The binder covered a largely hydrophobic surface on an NAD-dependent epimerase/dehydratase domain-containing protein from Agaricomycetes: one face of a helix, the loop following it, and a second patch around another helix. All structures and changes in binding described here were predicted by a model, and none was measured at the bench.

Target sequence: MLYGRSGSILSILFKNAYEGKVAWPGTPGGRYSVVHCDDLAELYLLATEKAPLISGQIIDGANDVTESVDDLLEKLVQVSGAKGPYEYIKPSNPFEVAIGTSTLIRPYLGRTLLGWRPLKAGLIDHLEIYYNAWKASQGL

Starting minibinder, 75 residues: GRLRRSVDLEETQDVSLAPDAPDDQIGRVLTERLVPQPNDDGTVTIEAVAVQYIPFDGEKFAFTTRQRATITYEN

Structure prediction before any mutation:
Amino acid sequence: MLYGRSGSILSILFKNAYEGKVAWPGTPGGRYSVVHCDDLAELYLLATEKAPLISGQIIDGANDVTESVDDLLEKLVQVSGAKGPYEYIKPSNPFEVAIGTSTLIRPYLGRTLLGWRPLKAGLIDHLEIYYNAWKASQGL
Amino acid sequence: GRLRRSVDLEETQDVSLAPDAPDDQIGRVLTERLVPQPNDDGTVTIEAVAVQYIPFDGEKFAFTTRQRATITYEN
């Protein structure tokens, strides 16, 4: 999923963590493909400028390494100060089912056809930056 | 001067009923990328749409992610 901007899935997770409880809809062992918004913007720029080279191909933007949901939740407990341990909950609506579904993306075509390479650090390693930016955006 | 390019990236995500979604597509992610479109103000827009069909409470839903990039060129 996209990180490095406000809104969407991360905002929900950060809000719940700020309120004292870290939880994820689904079951343990999931992984996510993630990408920083600045890296994804560069992919779109390259795809626009080099459109003849990609000729109808589907190009996915993601970091090379997927991130563990267990590791994300553990890090969020640490950075937010929420009461641990984190927990997995049963999805209560279709949006939560979508969040809990693991996604794995292979970004090989973007590198091969466009020379695109994500440059930003991963989500988990710098989660505190994004959590604090979310807090600032909420006036907290 | 220097030629500058800036990109404004927007993403939206929504869920809607999809009663006609084929059962063999449940759990799959289907993607479509639209052709870059020049705009009247000299910017260029490119859009991608990803749809994932998910089951919930006996019904089928579409989880749709839309990404729109608007590229601005400065002379």

At the start, binder Leu9, Ile46, Ala48, Gln67 and Ala69 surrounded target Tyr44, while binder Val15, Ile54, Phe56, Phe61 and Phe63 covered the patch around target Pro94 and Phe95. Each round made two mutations in the parent, meaning the best binder design so far.

## Round 1: Gln13Phe and Tyr73Lys

Gln13Phe with Tyr73Lys was predicted to be neutral, so the starting design remained the parent. In the binder's first strand, Gln13 had only grazed target Ser8 and Ile9, whereas phenylalanine packed against Ile9. In the fifth strand, lysine gave up the tyrosine's faint contact with target Thr48 and Glu49. The added hydrophobic contact brought no net gain in this pairing.

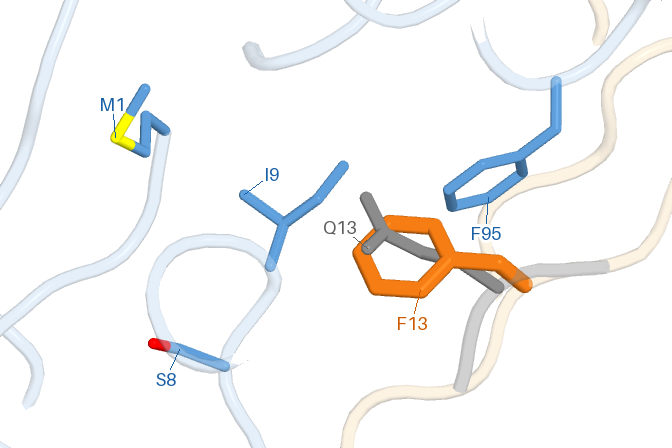
Gln13Phe near target Ser8, Ile9 and Phe95, with the old side chain in gray, the new one in orange and target residues in blue. Dashes in these pictures mark polar contacts in a single prediction; the text goes by what most predictions agree on, which may be fewer bonds.

## Round 2: Glu32Ser and Arg33Pro

The loop mutations Glu32Ser and Arg33Pro were predicted to stabilize the complex, and both were carried forward. Binder Arg33 had lain against target Ile54 and hydrogen-bonded to the backbone of target Gln57. Proline rested on target Gly56 instead, and the new serine brushed target Ile58.

Nearby, binder Leu34 gained contact with target Ile59, and binder Pro36 with target Ala51. Proline restricts the backbone and may have settled the loop against the target, although its effect could not be separated from the serine's.

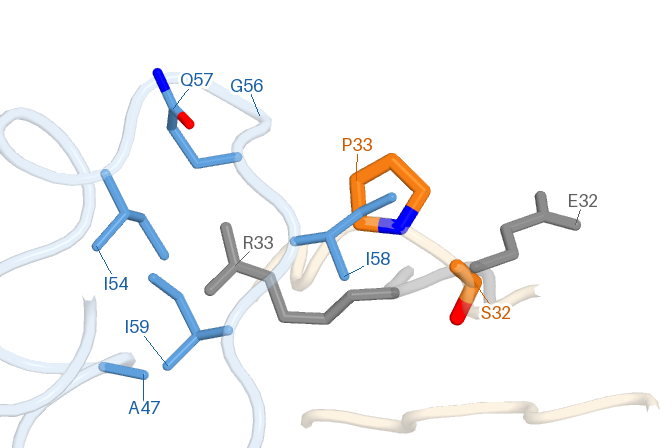
Arg33Pro and Glu32Ser with target Ile54, Gly56, Gln57, Ile58 and Ile59.

## Round 3: Gln13His and Ile46Gln

Gln13His and Ile46Gln left predicted binding about the same, and neither was kept. Histidine lay against target Ile9, as the parent's glutamine now did. In the fourth strand, binder Gln46 preserved the contact with target Tyr44 and traded target Ala47 for Thr48, to which it hydrogen-bonded. That bond may only have repaid the cost of taking a polar group out of water.

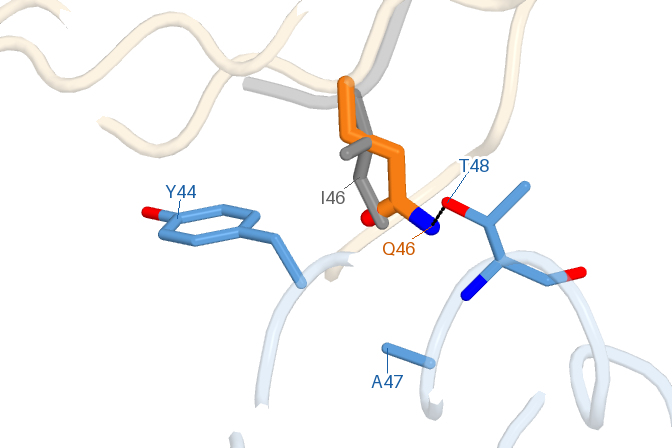
Ile46Gln beside target Tyr44, Ala47 and Thr48.

## Round 4: Leu34Glu and Tyr73Phe

The design with Leu34Glu and Tyr73Phe was predicted to bind worse and was dropped. Leu34 had reached from the binder's loop to target Tyr44 and Ile59, but glutamate found no lasting contact. Binder Phe73 lost the tyrosine's marginal contacts, and binder Arg5 stopped packing against target Glu49. The leucine seemed the larger loss, since a carboxylate is a poor partner for a hydrophobic patch.

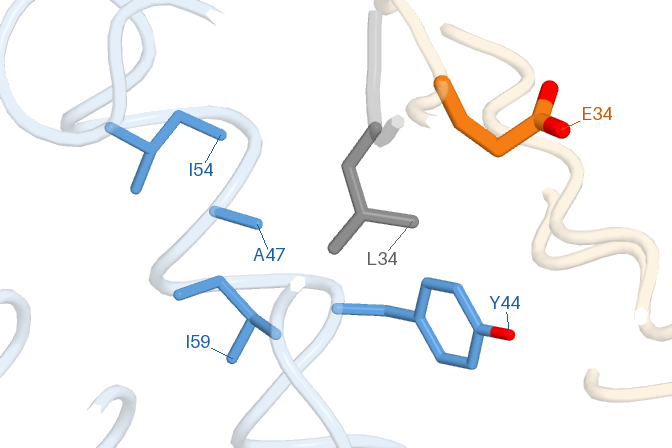
Leu34Glu with target Tyr44, Ala47, Ile54 and Ile59.

## Round 5: Arg5Tyr and Pro55Met

By the model, Arg5Tyr with Pro55Met was about as likely to bind as the parent, which stayed. In the first strand, tyrosine kept the arginine's contact with target Leu45 but lost its salt bridge to target Glu49. Binder Arg2 picked up that glutamate, possibly compensating. Methionine, like the proline before it, only skimmed target Val97.

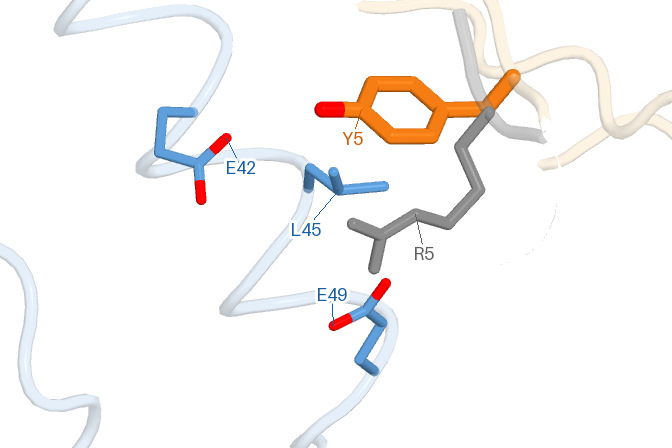
Arg5Tyr near target Glu42, Leu45 and Glu49.

## Round 6: Leu30Phe and Thr31Arg

Leu30Phe and Thr31Arg were together predicted to be beneficial, and this design became the parent. In the second strand, binder Thr31 had scarcely reached target Ile58 and Asp60. Arginine packed against both and formed a salt bridge with the aspartate, a natural fit for a long aliphatic stem with a positive tip. Binder position 30 had no stable target contact before or after, so the arginine was the likelier contributor, though it was not tested alone.

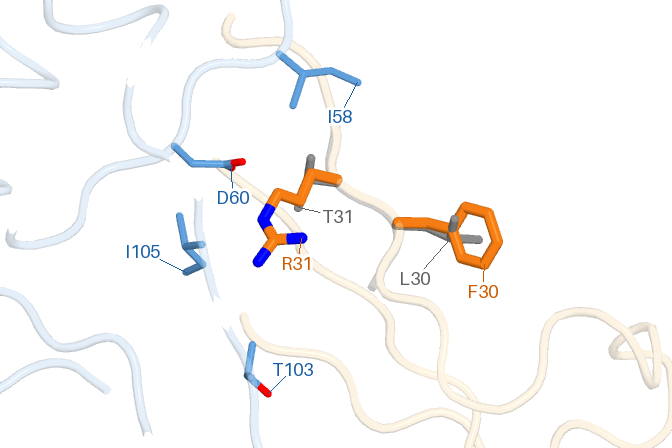
Thr31Arg and Leu30Phe with target Ile58, Asp60, Thr103 and Ile105.

## Round 7: Arg31Tyr and Tyr73Ala

Combining Arg31Tyr with Tyr73Ala was predicted to destabilize the complex, so the parent stood. The new tyrosine still covered target Ile58 and Asp60 but could not form the salt bridge, suggesting that charge mattered beyond packing. The comparison was imperfect, because alanine removed the light contacts at binder position 73, and binder Arg5 also lost its packing against target Glu49.

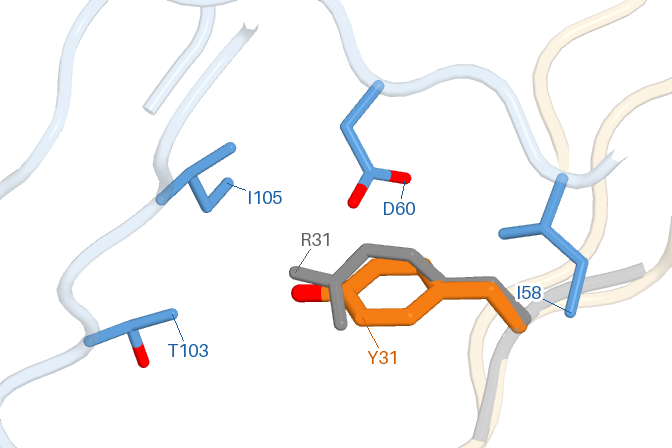
Arg31Tyr beside target Ile58 and Asp60.

## Round 8: Leu9Lys and Gln67Tyr

Leu9Lys with Gln67Tyr was predicted to be strongly deleterious and was discarded. Leu9, in the binder's first strand, had nestled among target Cys37, Leu40 and Tyr44. Lysine abandoned that packing and put a positive charge near the target's Arg5. In the fifth strand, binder Tyr67 touched target Leu2 and Leu40 but lost the glutamine's packing and hydrogen bond with target Tyr44.

Binder Arg5, Arg31 and Pro36 also lost contacts. Charge repulsion, lost hydrophobic burial and the missing hydrogen bond could all have contributed.

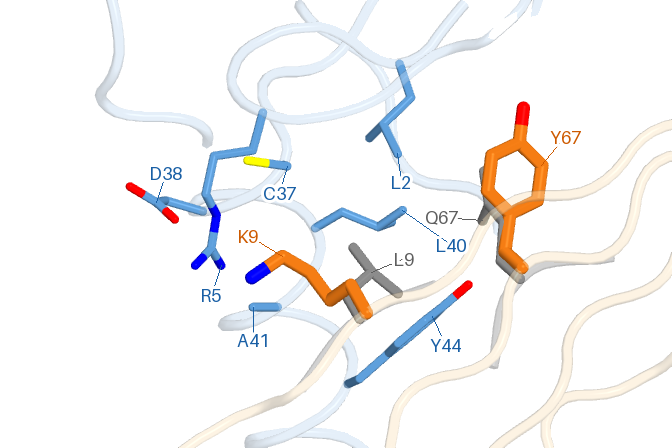
Leu9Lys and Gln67Tyr among target Leu2, Arg5, Cys37, Leu40 and Tyr44.

## Round 9: Arg31Leu and Pro36Ala

Arg31Leu and Pro36Ala made binding less likely, by the model, and were not retained. Leucine stayed against target Ile58 and Asp60 without the salt bridge. In the loop, alanine lost the proline's contacts with target Thr48 and Ala51, and binder Leu34 came away from target Tyr44. Either the missing charge or the poorer loop packing could have explained the result.

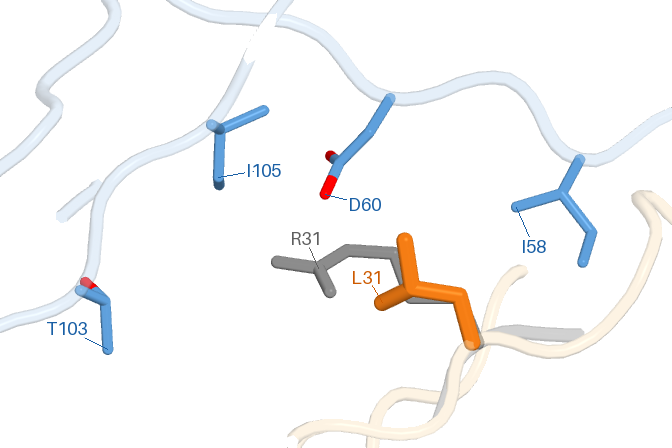
Arg31Leu near target Ile58, Asp60 and Ile105.

## Round 10: Ala48Asn and Glu74Ser

With Ala48Asn and Glu74Ser, the design was predicted to bind better and took over as parent. Ala48, in the binder's fourth strand, had simply rested against target Tyr44. Asparagine kept that contact and added hydrogen bonds to target Tyr44, Asp60 and the backbone of Ile59. Its short amide can both donate and accept hydrogen bonds, which appeared to suit this polar spot. Binder position 74 made no persistent target contact in either form, although an indirect contribution remained possible.

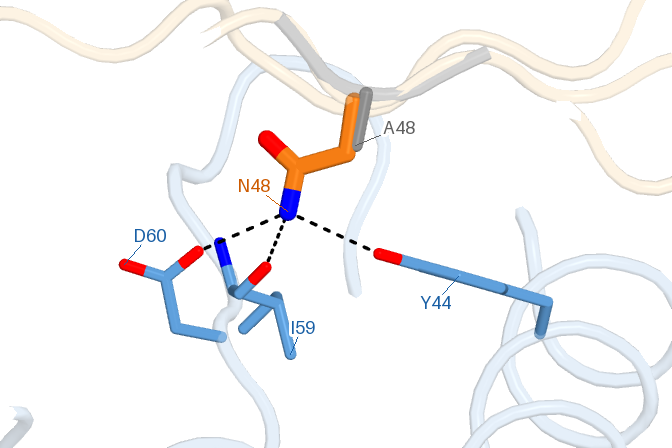
Ala48Asn with target Tyr44, Ile59 and Asp60.

## Round 11: Val7Phe and Glu11Gln

The first-strand mutations Val7Phe and Glu11Gln were predicted to destabilize the complex greatly and were rejected. The contacts did not explain this. Phenylalanine met target Ala41 and Leu45 as valine had, glutamine stayed on target Leu2, and binder Pro33 even gained contact with target Ile58. An aromatic ring may have been too bulky against the helix, or the glutamate's charge may have mattered.

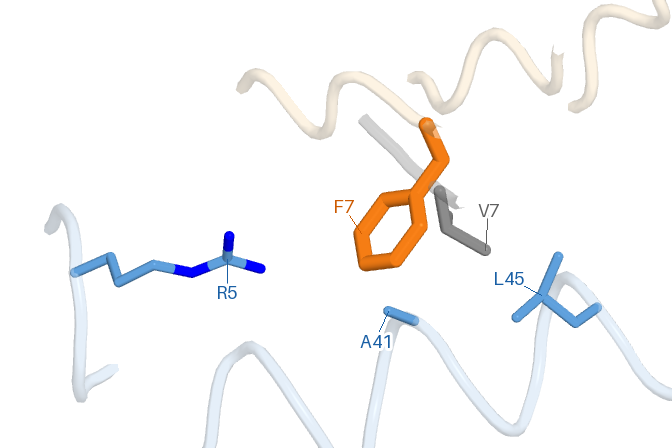
Val7Phe beside target Arg5, Ala41 and Leu45.

## Round 12: Ile46Gln and Asn48Ser

Ile46Gln paired with Asn48Ser was predicted to be deleterious, leaving the parent in place. Glutamine again hydrogen-bonded to target Thr48. Serine still touched target Tyr44 but made none of the asparagine's hydrogen bonds, probably because it was too short. Binder Leu9 also lost target Cys37, and binder Gln67 lost target Leu40. The missing hydrogen bonds were a plausible cause, though the glutamine could have shared responsibility.

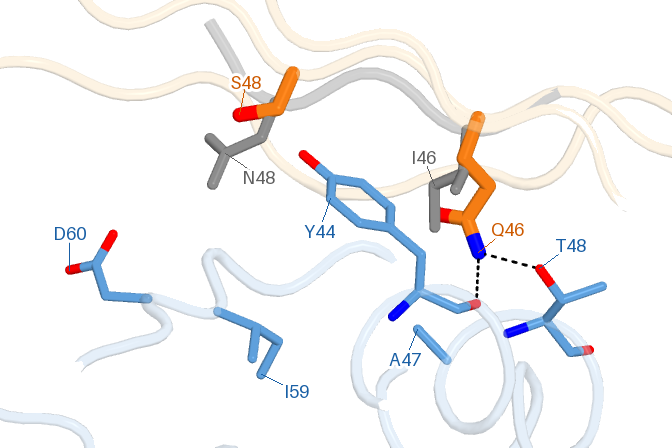
Ile46Gln and Asn48Ser with target Tyr44, Thr48, Ile59 and Asp60.

## Round 13: Val7Glu and Leu34Trp

The variant carrying Val7Glu and Leu34Trp was predicted to bind far worse and was set aside. Glutamate kept target Ala41 but lost target Leu45, placing a charge on a nonpolar part of the helix. Tryptophan added target Ala47 and Ile54 to the leucine's contacts, but the backbone-to-backbone hydrogen bond with target Gln57 disappeared.

Binder Pro36 also left target Thr48, and binder Asn48 lost its bonds to target Ile59 and Asp60. The large ring may have gained its contacts by displacing its neighbors.

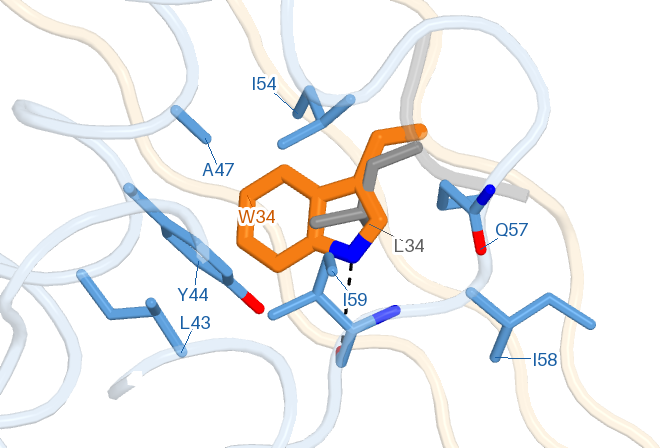
Leu34Trp among target Tyr44, Ala47, Ile54, Gln57 and Ile59.

## Round 14: Arg5Ile and Ile46Lys

By the model, Arg5Ile with Ile46Lys was much less likely to bind, and the parent was retained. Binder Ile5 kept target Leu45 but had no salt bridge to target Glu49. Lysine stretched across target Tyr44, Ala47 and Thr48, while binder Pro36 lost target Thr48 and Ala51, and binder Val7 lost target Leu45. A long, charged side chain on this helix face may have been costly to bury and may have crowded the binder's loop.

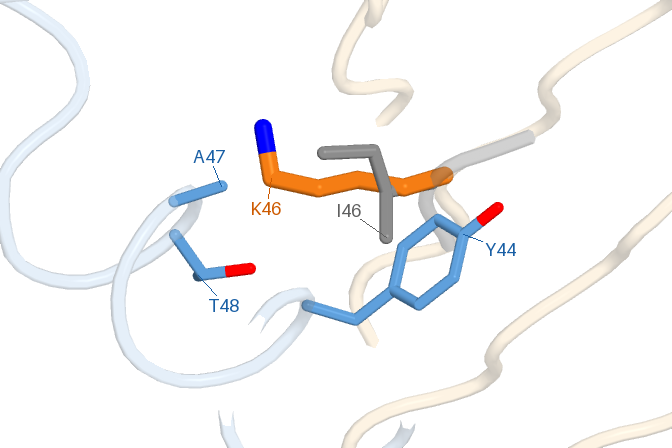
Ile46Lys next to target Tyr44, Ala47 and Thr48.

## Round 15: Ile46Gln and Val51Ile

Ile46Gln and Val51Ile were predicted to destabilize the complex and were not adopted. Glutamine hydrogen-bonded to target Thr48 and the backbone of target Tyr44, while binder position 51 remained without a firm target contact. However, binder Asn48 lost its bonds to target Tyr44 and Ile59, and binder Leu9 lost target Cys37. Ile46Gln had been part of a neutral pair before the asparagine arrived, so the two amides may have been hard to accommodate together.

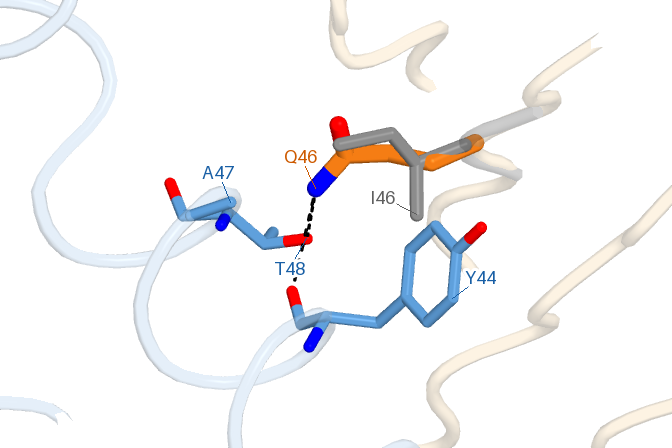
Ile46Gln with target Tyr44, Ala47 and Thr48.

## Round 16: Arg5Ala and Arg31Phe

Predicted binding was worse with Arg5Ala and Arg31Phe, so neither went forward. Alanine still touched target Leu45, and phenylalanine lay on target Ile58 and Asp60, but the salt bridges to target Glu49 and Asp60 were gone. Tyrosine, leucine and phenylalanine at binder position 31 had now all preserved packing in designs that fell behind, which pointed to a preference for positive charge there.

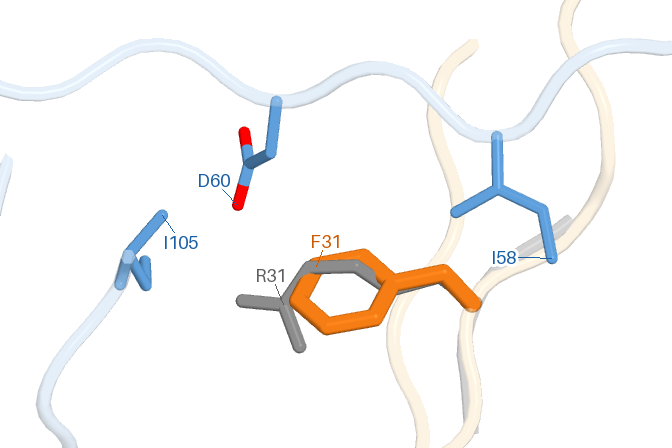
Arg31Phe beside target Ile58, Asp60 and Ile105.

## Round 17: Arg5Ile and Phe63Trp

Arg5Ile together with Phe63Trp was predicted to be neutral, and the parent did not change. In the fifth strand, tryptophan kept target Ala98 and exchanged target Phe95 for Thr101, while binder Ile54 lost target Pro94. Binder Ile5 again held target Leu45 without the salt bridge. Unless tryptophan was compensating, that bridge was dispensable, making Ile46Lys the likelier cause of the large drop in round 14.

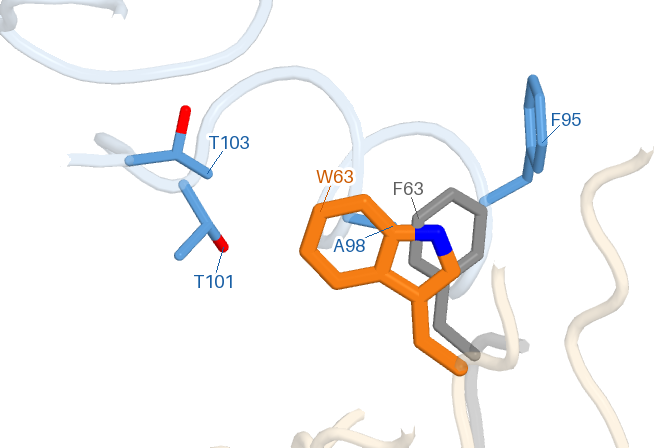
Phe63Trp near target Phe95, Ala98, Thr101 and Thr103.

## Round 18: Glu11Val and Phe56Tyr

Glu11Val with Phe56Tyr was predicted to be deleterious and was not kept. In the fourth strand, tyrosine preserved the ring's packing and added hydrogen bonds to the backbone of target Ser92 and Asn93. Valine left target Leu2 for Leu40, Ala41 and Tyr44.

The first strand appeared to slide: binder Gln13 took over target Leu2, binder Leu9 traded target Cys37 for Leu45, and binder Arg5 and Val7 lost target Leu45 and Ala41, respectively. This rearrangement may have outweighed the new hydrogen bonds.

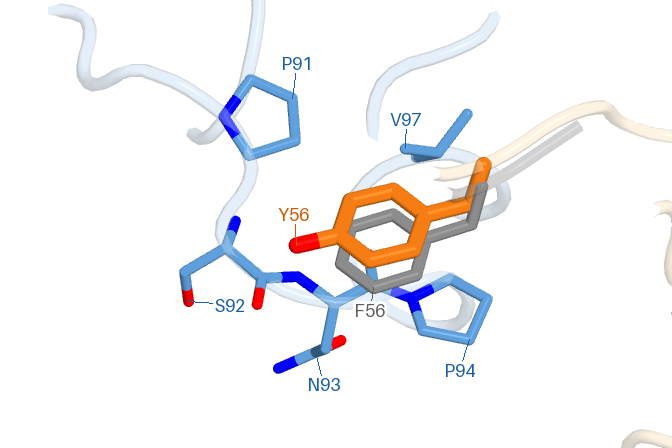
Phe56Tyr with target Ser92, Asn93, Pro94 and Val97.

## The final design

The best design came from round 10 and carried Leu30Phe, Thr31Arg, Glu32Ser, Arg33Pro, Ala48Asn and Glu74Ser. It was predicted to bind far better than the start, with a confidently modelled interface.

Final sequence: GRLRRSVDLEETQDVSLAPDAPDDQIGRVFRSPLVPQPNDDGTVTIENVAVQYIPFDGEKFAFTTRQRATITYSN

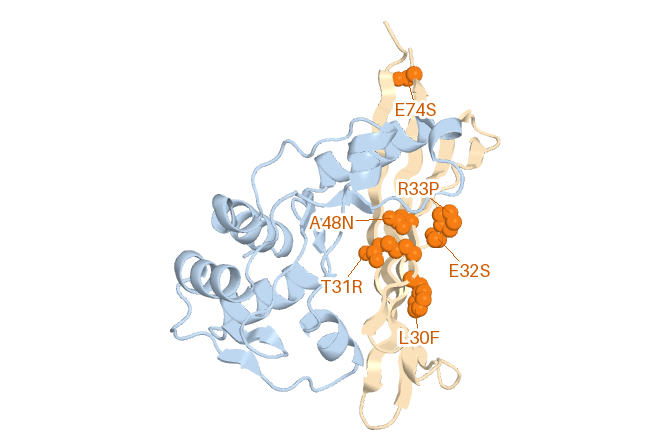
The whole final complex, with the target in pale blue, the binder in pale orange and the side chains that differ from the start as orange spheres.

## What the predictions favored

The predictions favored compact hydrophobic side chains against the target helix bearing Tyr44: binder Val7, Leu9 and Ile46 from the strands, and Leu34 and Pro36 from a loop that also held Pro33. They favored polar groups where specific partners were available, notably binder Arg31 opposite target Asp60, and binder Asn48 linking target Tyr44, Ile59 and Asp60. Binder Gln67 also retained its hydrogen bond to target Tyr44. Because mutations came in pairs, these assignments remained inferences.

The patch around target Pro94 stayed covered by aliphatic and aromatic residues at binder positions 15, 54, 56, 61 and 63, though it was only lightly explored. Binder positions 5, 13 and 55 appeared tolerant.

The changes to avoid, by the model, were charges at binder positions 7, 9, 34 and 46, large rings at 7 and 34, and loss of the arginine at 31 or the asparagine at 48. Replacing binder Glu11 also warranted caution. Extra contacts tended not to improve predicted binding when they came at the expense of the existing packing and hydrogen bonds around target Tyr44.